Side-chain choices in a minibinder against a Streptomyces anti-sigma factor antagonist

The target is an anti-sigma factor antagonist from Streptomyces, and the sequence used here may be just one domain of the protein.

Target sequence: MMGEPTGTGSRRFLLETRPGGHPGTVVLILNGELDHDTVAPLRTALTEHRGAARVVVDCSGLRFCDSTGLNVLLKARLRMLPRGGRVDLAGLRPSVDRMFEITGARKIFRVYEDRGAALDDGSGRGRSDAPTTEDSASSGST

The site is mostly helical. One stretch of the target contributes Ser67, Leu70, Asn71, Leu74, Lys75, Arg77, Leu78 and Leu81. Another contributes Arg98, Met99, Glu101, Ile102, Thr103, Ala105, Lys107 and Ile108, along with Gly104 in a loop. The binder has 65 residues and faces this surface with its second and third helices.

Starting binder: MRLEILRIIDQIVEVLERNGQPEIARMIRAYHENMAARASEGQLEGVKDMSQTILDNLRIQLDGN

Folding the sequences together gives this model.
Amino acid sequence: MMGEPTGTGSRRFLLETRPGGHPGTVVLILNGELDHDTVAPLRTALTEHRGAARVVVDCSGLRFCDSTGLNVLLKARLRMLPRGGRVDLAGLRPSVDRMFEITGARKIFRVYEDRGAALDDGSGRGRSDAPTTEDSASSGST
Amino acid sequence: MRLEILRIIDQIVEVLERNGQPEIARMIRAYHENMAARASEGQLEGVKDMSQTILDNLRIQLDGN
């Protein structure tokens, strides 16, 4: 009897936890909107995994993040760094990415194109602002 | 509390400038000062906390503290 929907009342934010395929790596998959009212599941998950070697936060389903949500991520990074752990981000949508840029968070976090790229990079190095290939990245469809 | 936030923002800017990031320092100052100016009294604690958290992250990232 599995599949009982938990937290189905107001599903503005959903979080799934998955192993990352490497020892000590955890993937947190975010969906929906992250703000003052919805942040608790993320705060709890980051606290539970503060001993992980690496937490990869897959933001591909994250449609919105306010300063409260960003602050939870920043605090998790601070708690993990002294123990050699890290928090990496993947799949930031343009609107959330812009918010991270204007706050300075883009200089703090390693950000990957997607979860796969993050997990392929076992060293935890992401693309901060390094050009990937500008000659082919110009809005090719429009 | 707004004065405390402005002092934190000054420190963020200082860290960025001494680490060769003056363009980013200007952008971040503008953002955080605007947030502090727009925040209601009940929101100021959260703005201060976020500014301090960014400062702490940047010190580790750029200064190695």

Each variant is made from the template, meaning the best design so far, and is compared with it. All structures and outcomes come from computation, and none has been measured by experiment.

Q: Binder Tyr31, in helix 2, rests against target Ile102 and Thr103. Does Y31I hurt or help predicted binding?

A: It hurts greatly, and the template stays as it is. The variant cannot be placed reliably on the target, so its contacts offer no explanation. A side chain that branches close to the backbone may fit poorly here.

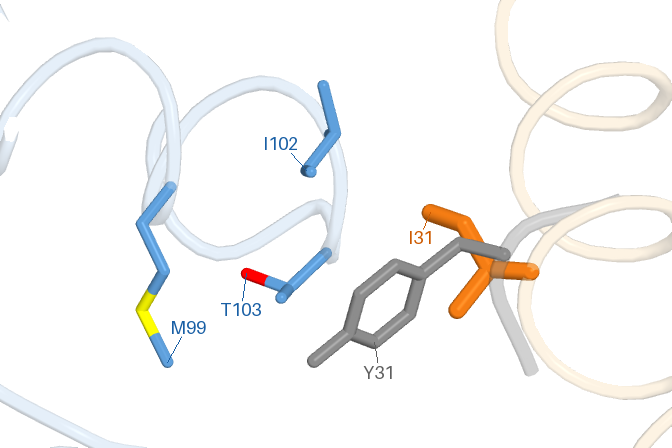
Y31I overlaid on the template's pose, with the old side chain in gray, the new one in orange, and target Met99, Ile102 and Thr103 in blue. Only one of the repeated predictions is pictured each time, with dashes for its possible hydrogen bonds; only those that persist from model to model count as bonds in the text.

Q: Binder Ile24, in helix 2, touches target Lys107. Does I24L make this a better binder?

A: No, it is predicted to be a far worse one and is set aside. No dependable pose emerges, and it is unclear why so small a change in shape costs so much.

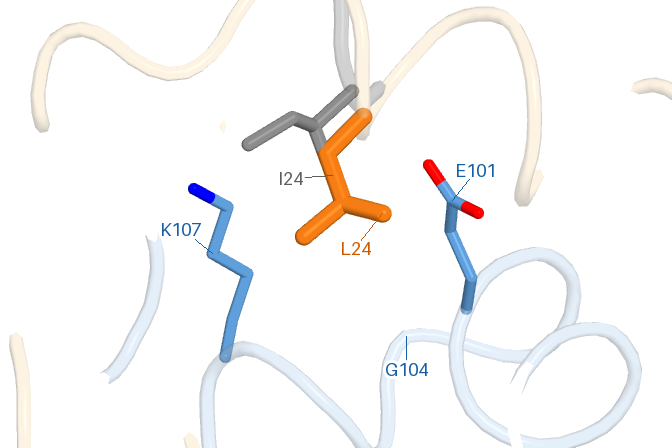
I24L overlaid on the template's pose, beside target Glu101, Gly104 and Lys107.

Q: Binder Ile28, in helix 2, lies against target Thr103 and Gly104. Is binding impaired by I28A?

A: Not at all; predicted binding is greatly enhanced, and this variant becomes the template. The backbone of Ala28 forms a hydrogen bond with the backbone of target Ile102. The smaller side chain probably lets helix 2 settle closer to the target.

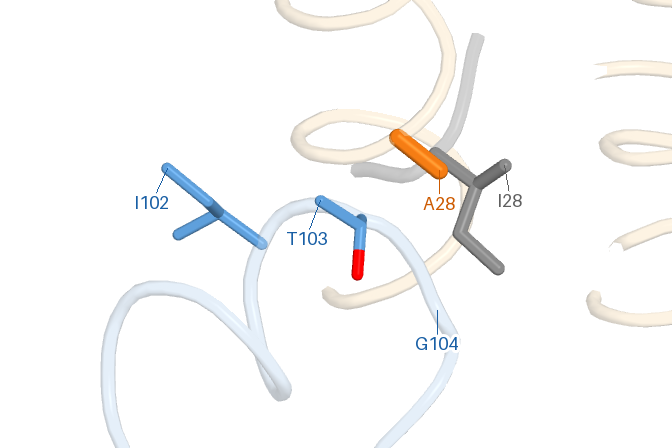
I28A with target Ile102, Thr103 and Gly104.

Q: Binder Thr53, in helix 3, hydrogen-bonds to target Asn71 and touches Leu74 and Lys75. Does the T53E variant gain or lose affinity compared with the template?

A: It loses a great deal of predicted affinity, so Thr53 stays. Its position on the target is uncertain. Although target Lys75 offers an opposite charge, glutamate may be too long and too costly to bury beside Leu74.

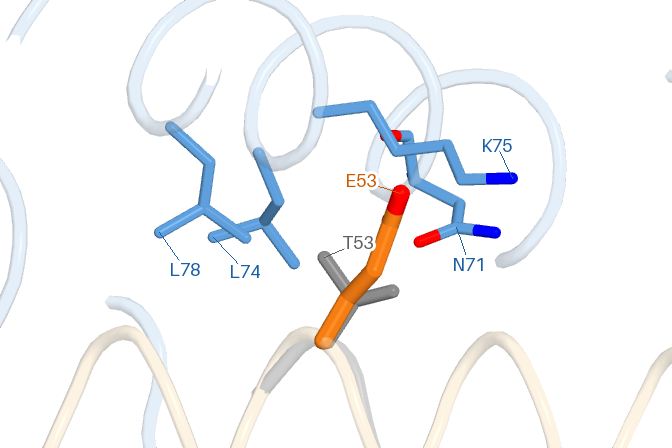
T53E overlaid on the template's pose, near target Asn71, Leu74, Lys75 and Leu78.

Q: Binder Ile54, in helix 3, nestles against target Leu74 and Ala105. After I54Y, does the binder bind more or less avidly?

A: Far less avidly, by prediction, and Ile54 is kept. Tyr54 reaches target Leu74, Thr103, Gly104 and Ile108 and hydrogen-bonds to the Thr103 backbone. However, binder His32 loses its own bond to that backbone, and binder Met27 loses touch with target Glu101. The large ring probably makes its contacts by displacing helix 2.

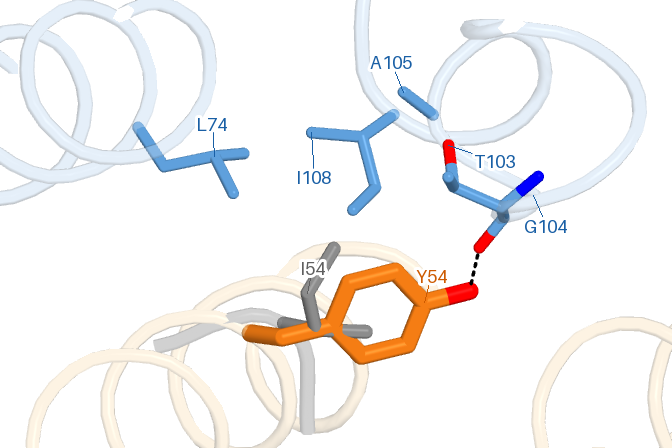
I54Y among target Leu74, Thr103, Gly104, Ala105 and Ile108.

Q: Binder Met27, in helix 2, contacts target Glu101 and Ile102. Does M27L affect how the binder binds?

A: It doesn't appear to in the prediction, so the template is unchanged. Leu27 touches only target Ile102, which suggests that the Glu101 contact adds little.

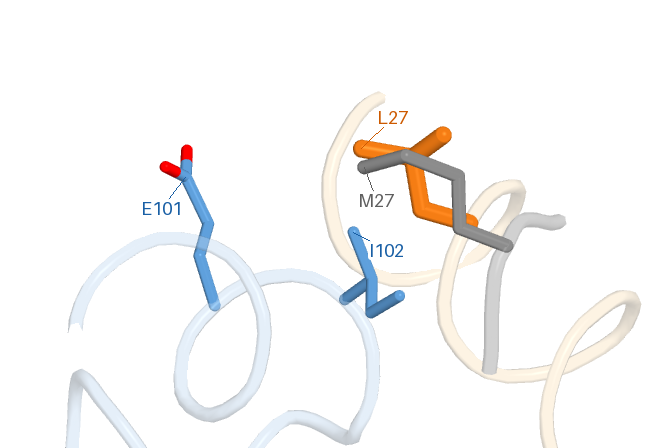
M27L beside target Glu101 and Ile102.

Q: Binder Gln61, in helix 3, hydrogen-bonds to target Arg77 and touches Ile108. Say whether Q61R hurts or helps binding.

A: Neither, as computed, and Gln61 remains. Arg61 still touches target Ile108 and adds a hydrogen bond to its backbone, but brings a positive charge near target Arg77 and Arg110. The new bond and the repulsion may roughly cancel.

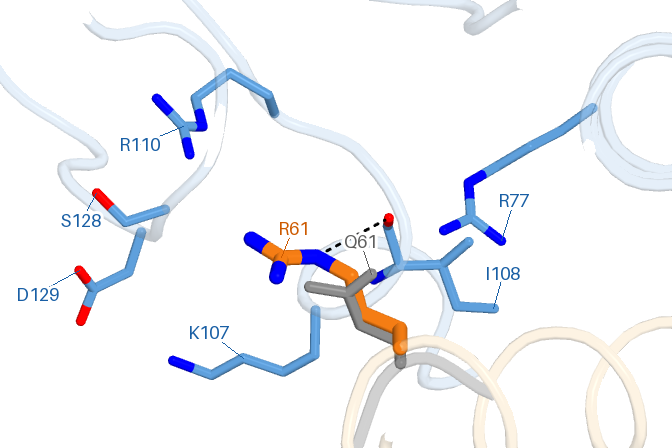
Q61R with nearby target residues, including Arg77, Ile108 and Arg110.

Q: Binder Met50, in helix 3, lies across target Ser67, Leu70 and Asn71. Does M50F make this a better binder?

A: Yes, it is predicted to, and the template now carries both I28A and M50F. Phe50 keeps those contacts and adds target Leu74 and Thr103. Its broad, rigid ring seems to fill the space between the two stretches of the site more fully than methionine does.

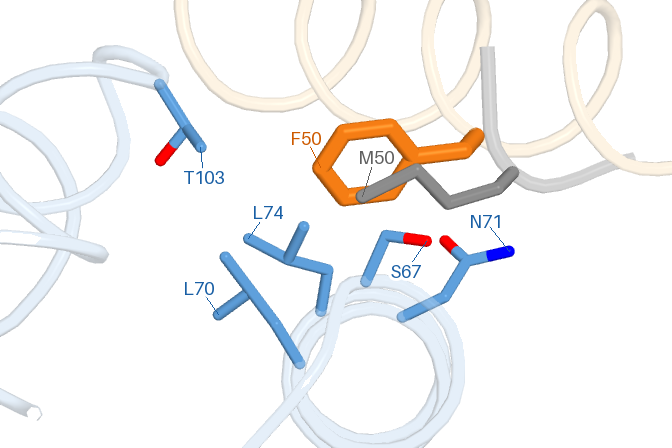
M50F among target Ser67, Leu70, Asn71, Leu74 and Thr103.

Q: Binder Phe50 now meets target Ser67, Leu70, Asn71, Leu74 and Thr103. Is binding impaired by F50Q?

A: Yes, modelled binding is impaired, and Phe50 stays. Gln50 touches only target Ser67 and Asn71, and binder Ile54 loses contact with target Ala105. A polar amide is probably a poor cover for the two target leucines.

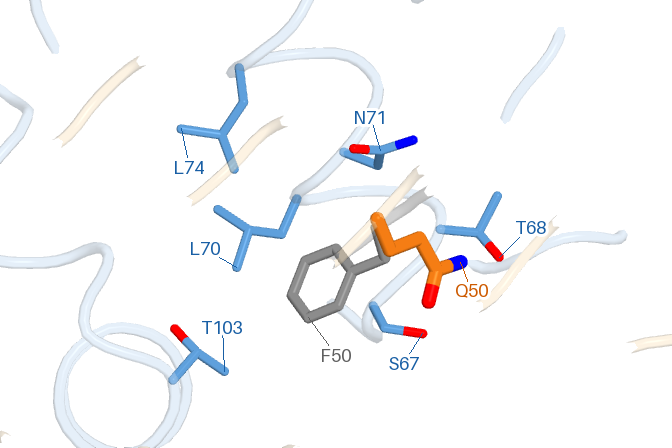
F50Q with target Ser67, Thr68, Leu70, Asn71, Leu74 and Thr103.

Q: Binder Asp49, in helix 3, hydrogen-bonds to target Asn71 and forms a salt bridge with Lys75. Does the D49S variant gain or lose affinity?

A: Neither; predicted affinity is conserved, and the template keeps Asp49. Ser49 hydrogen-bonds to both target residues, so a small neutral partner can apparently stand in for the charged one.

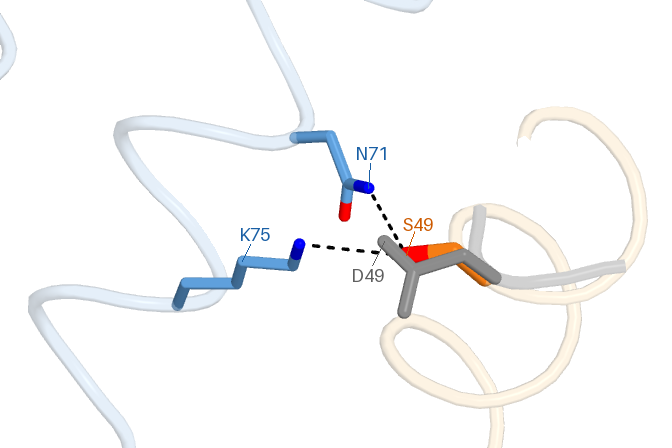
D49S beside target Asn71 and Lys75.

Q: Binder Ile60, in helix 3, leans on target Leu81. After I60L, does the binder bind more or less avidly?

A: Apparently neither; computed binding looks unchanged, and Ile60 remains. Leu60 only grazes target Leu78 and Leu81, suggesting that close packing at this end matters little.

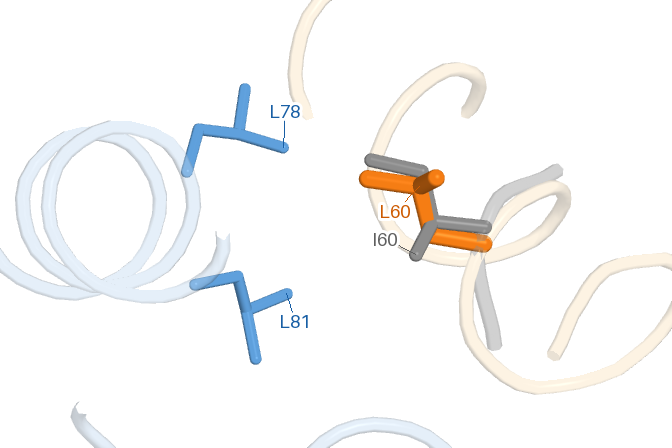
I60L near target Leu78 and Leu81.

Q: Binder Tyr31 still rests against target Ile102 and Thr103. Does Y31G affect binding?

A: It is not predicted to, and the template stands. Gly31 just brushes target Ile102, while binder Met27 loses its contact with that residue and binder Ala28 loses its backbone bond. Binder His32 gains packing against target Thr103, which may compensate. Neither the ring nor the Ala28 bond seems essential in this template.

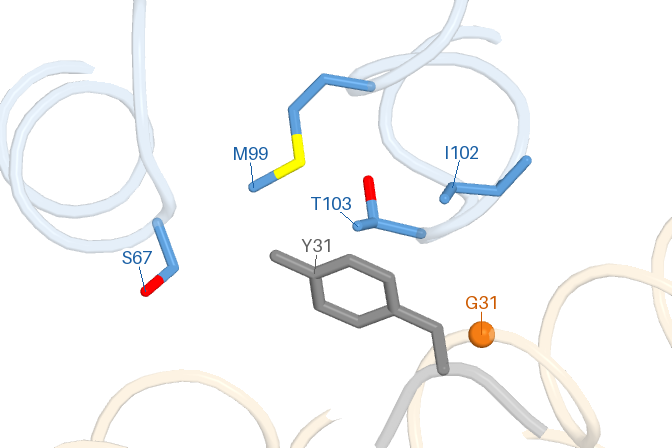
Y31G with target Ser67, Met99, Ile102 and Thr103.

Q: Binder Ala30, in helix 2, has no consistent contact with the target. Does A30S hurt or help binding?

A: Neither, by prediction, so Ala30 stays. Ser30 also makes no lasting contact, which probably explains why the added hydroxyl has so little effect.

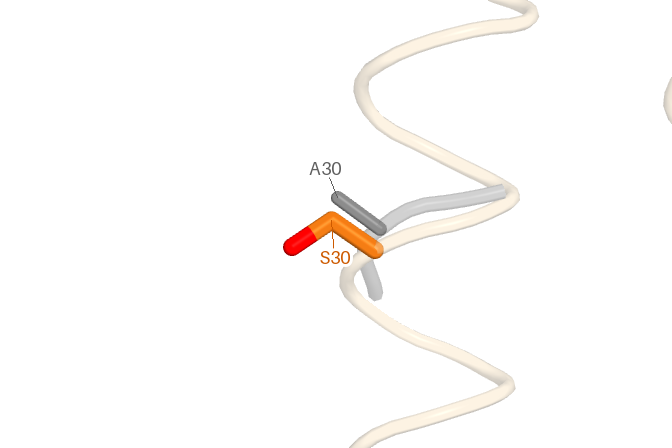
A30S, with no target residue near enough to be drawn.

Q: Binder His32, in helix 2, hydrogen-bonds to the backbone of target Thr103. Does H32F make this a better binder?

A: No, its predicted binding is no different, and His32 is kept. Phe32 presses against target Thr103 instead. Elsewhere, binder Met27, Phe50 and Ile54 lose touch with target Glu101, Thr103 and Ala105, respectively. The new packing may offset these losses.

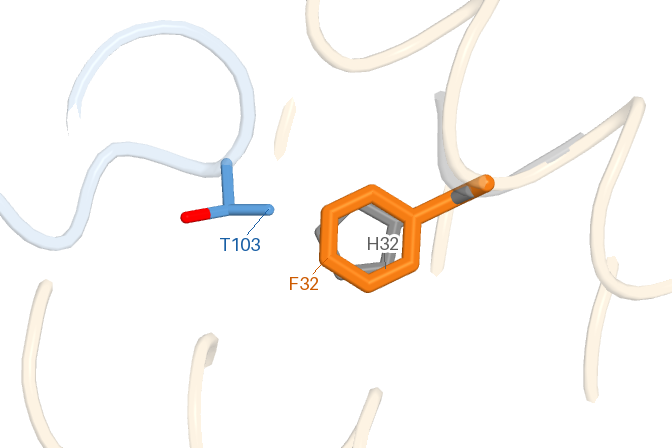
H32F beside target Thr103.

Q: Binder Tyr31, next to target Ile102 and Thr103, becomes glutamine. Is binding impaired by Y31Q?

A: No, modelled binding is preserved, and the template is unchanged. Gln31 touches target Ile102, and binder His32 again gains packing on target Thr103. Since glycine and glutamine are both tolerated, the loss with Y31I may reflect isoleucine's branched shape or the earlier template, which still had Ile28 and Met50.

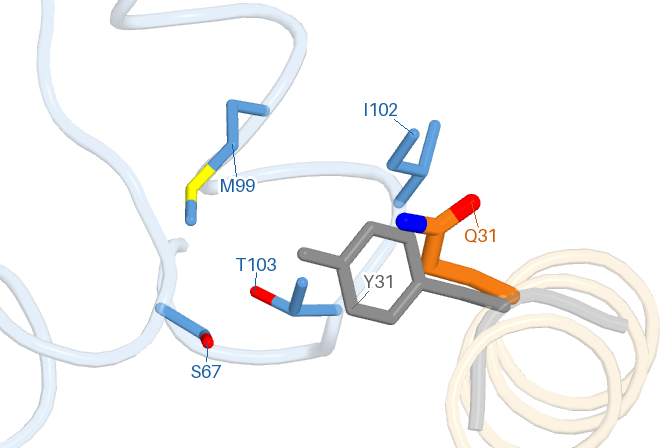
Y31Q with target Ser67, Met99, Ile102 and Thr103.

Q: Binder Ile24 still touches target Lys107. Does the I24A variant gain or lose affinity compared with the template?

A: Neither; expected affinity holds, and Ile24 remains. Ala24 also reaches target Lys107, so bulk seems unnecessary. The loss with I24L may come from leucine's particular shape or from being made in the starting design.

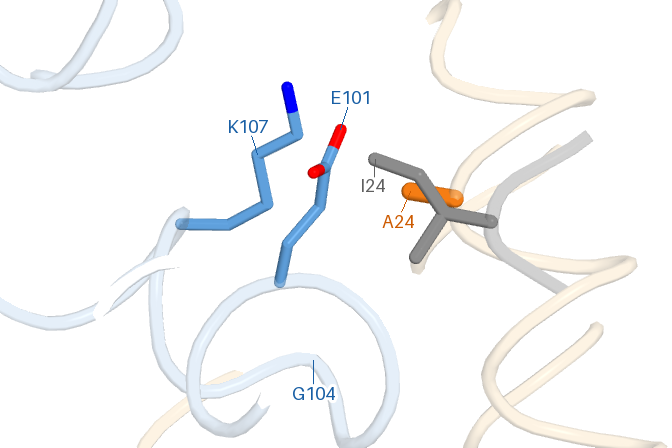
I24A near target Glu101, Gly104 and Lys107.

Q: Binder Asp49 pairs with target Asn71 and Lys75. After D49Y, does the binder bind more or less avidly?

A: Less avidly, the prediction suggests, so Asp49 stays. Tyr49 lies along target Lys75 and hydrogen-bonds to it, but the salt bridge and the Asn71 bond are gone. Serine manages without the salt bridge, so the likelier cause is the missing Asn71 bond or the bulk of the ring.

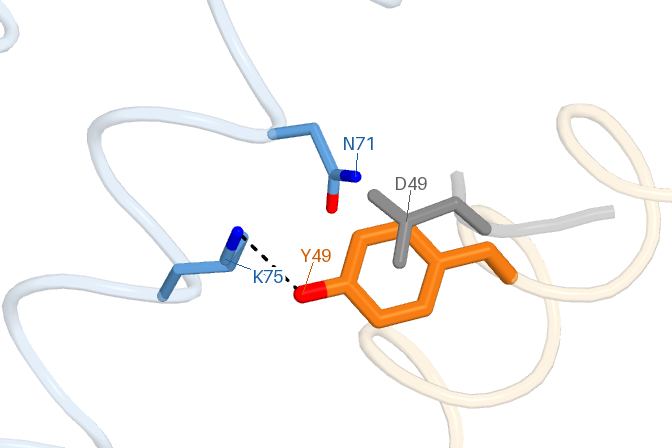
D49Y beside target Asn71 and Lys75.

Q: Binder Ile54 now sits against target Leu74, Thr103 and Ala105. Does I54Q affect how the binder binds?

A: It seems to: predicted binding weakens sharply, and the mutation is dropped. The binder adopts a different pose, in which Gln54 has no stable contact with the target. Burying an amide in this largely nonpolar spot is probably unfavorable.

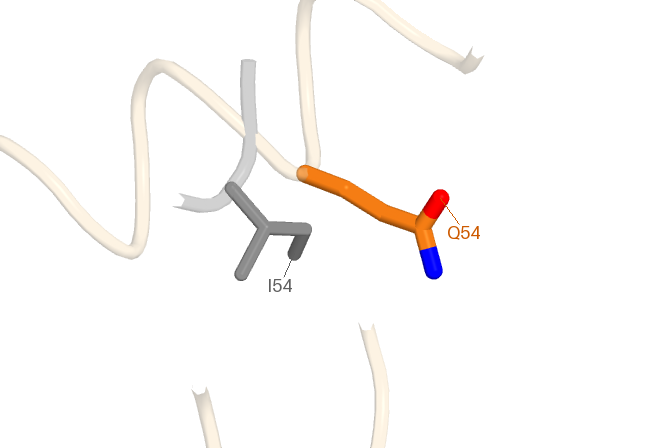
I54Q with the template overlaid on the variant's pose and no target residue near enough to be drawn.

Q: Binder Met27 contacts target Glu101 and Ile102. Say whether M27Q hurts or helps binding.

A: Neither, as computed, and Met27 stays. Like leucine, Gln27 keeps only the contact with target Ile102, so this position seems to accept polar and nonpolar side chains alike.

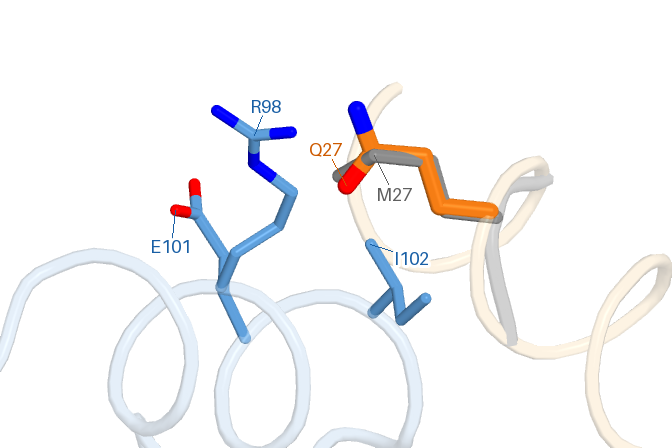
M27Q with target Arg98, Glu101 and Ile102.

The best design in the series carries I28A and M50F. It ranks far above the start, and its interface is predicted with confidence.

Final binder: MRLEILRIIDQIVEVLERNGQPEIARMARAYHENMAARASEGQLEGVKDFSQTILDNLRIQLDGN

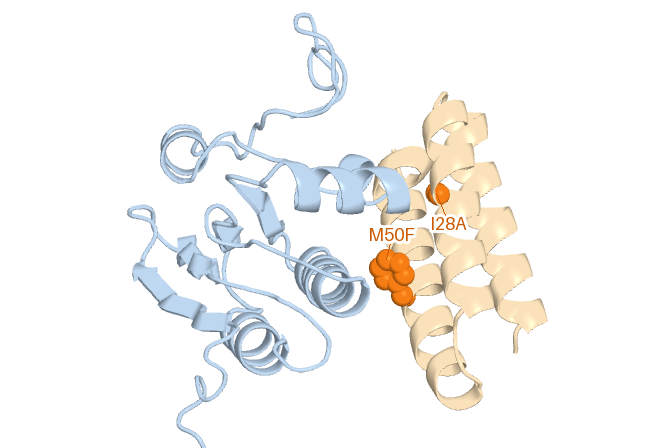
The whole final complex, with the target in pale blue, the binder in pale orange and the side chains that differ from the start as orange spheres.

For this target, the predictions favor a closely fitted nonpolar center. They prefer a small residue, alanine, at binder position 28, where helix 2 passes target Ile102 to Gly104. At binder position 50 they prefer phenylalanine, which spans target Leu70, Leu74 and Thr103, over methionine or glutamine. Binder position 54 does best with the medium-sized, nonpolar isoleucine. Beside this center, they favor short polar side chains that hydrogen-bond to target Asn71: threonine at binder position 53, and aspartate or serine at 49.

Binder positions 27, 30, 32, 60 and 61 tolerate the mutations tried, without gain. Binder Asp56, Asn57 and Leu58 also contact the target, with Asn57 hydrogen-bonding to target Arg77 and the Leu74 backbone, but their importance is untested. In the binder, the predictions argue against bulk at 28, tyrosine at 49 or 54, glutamine at 50 or 54, and glutamate at 53. They also disfavor leucine at 24 and isoleucine at 31, at least in the starting design.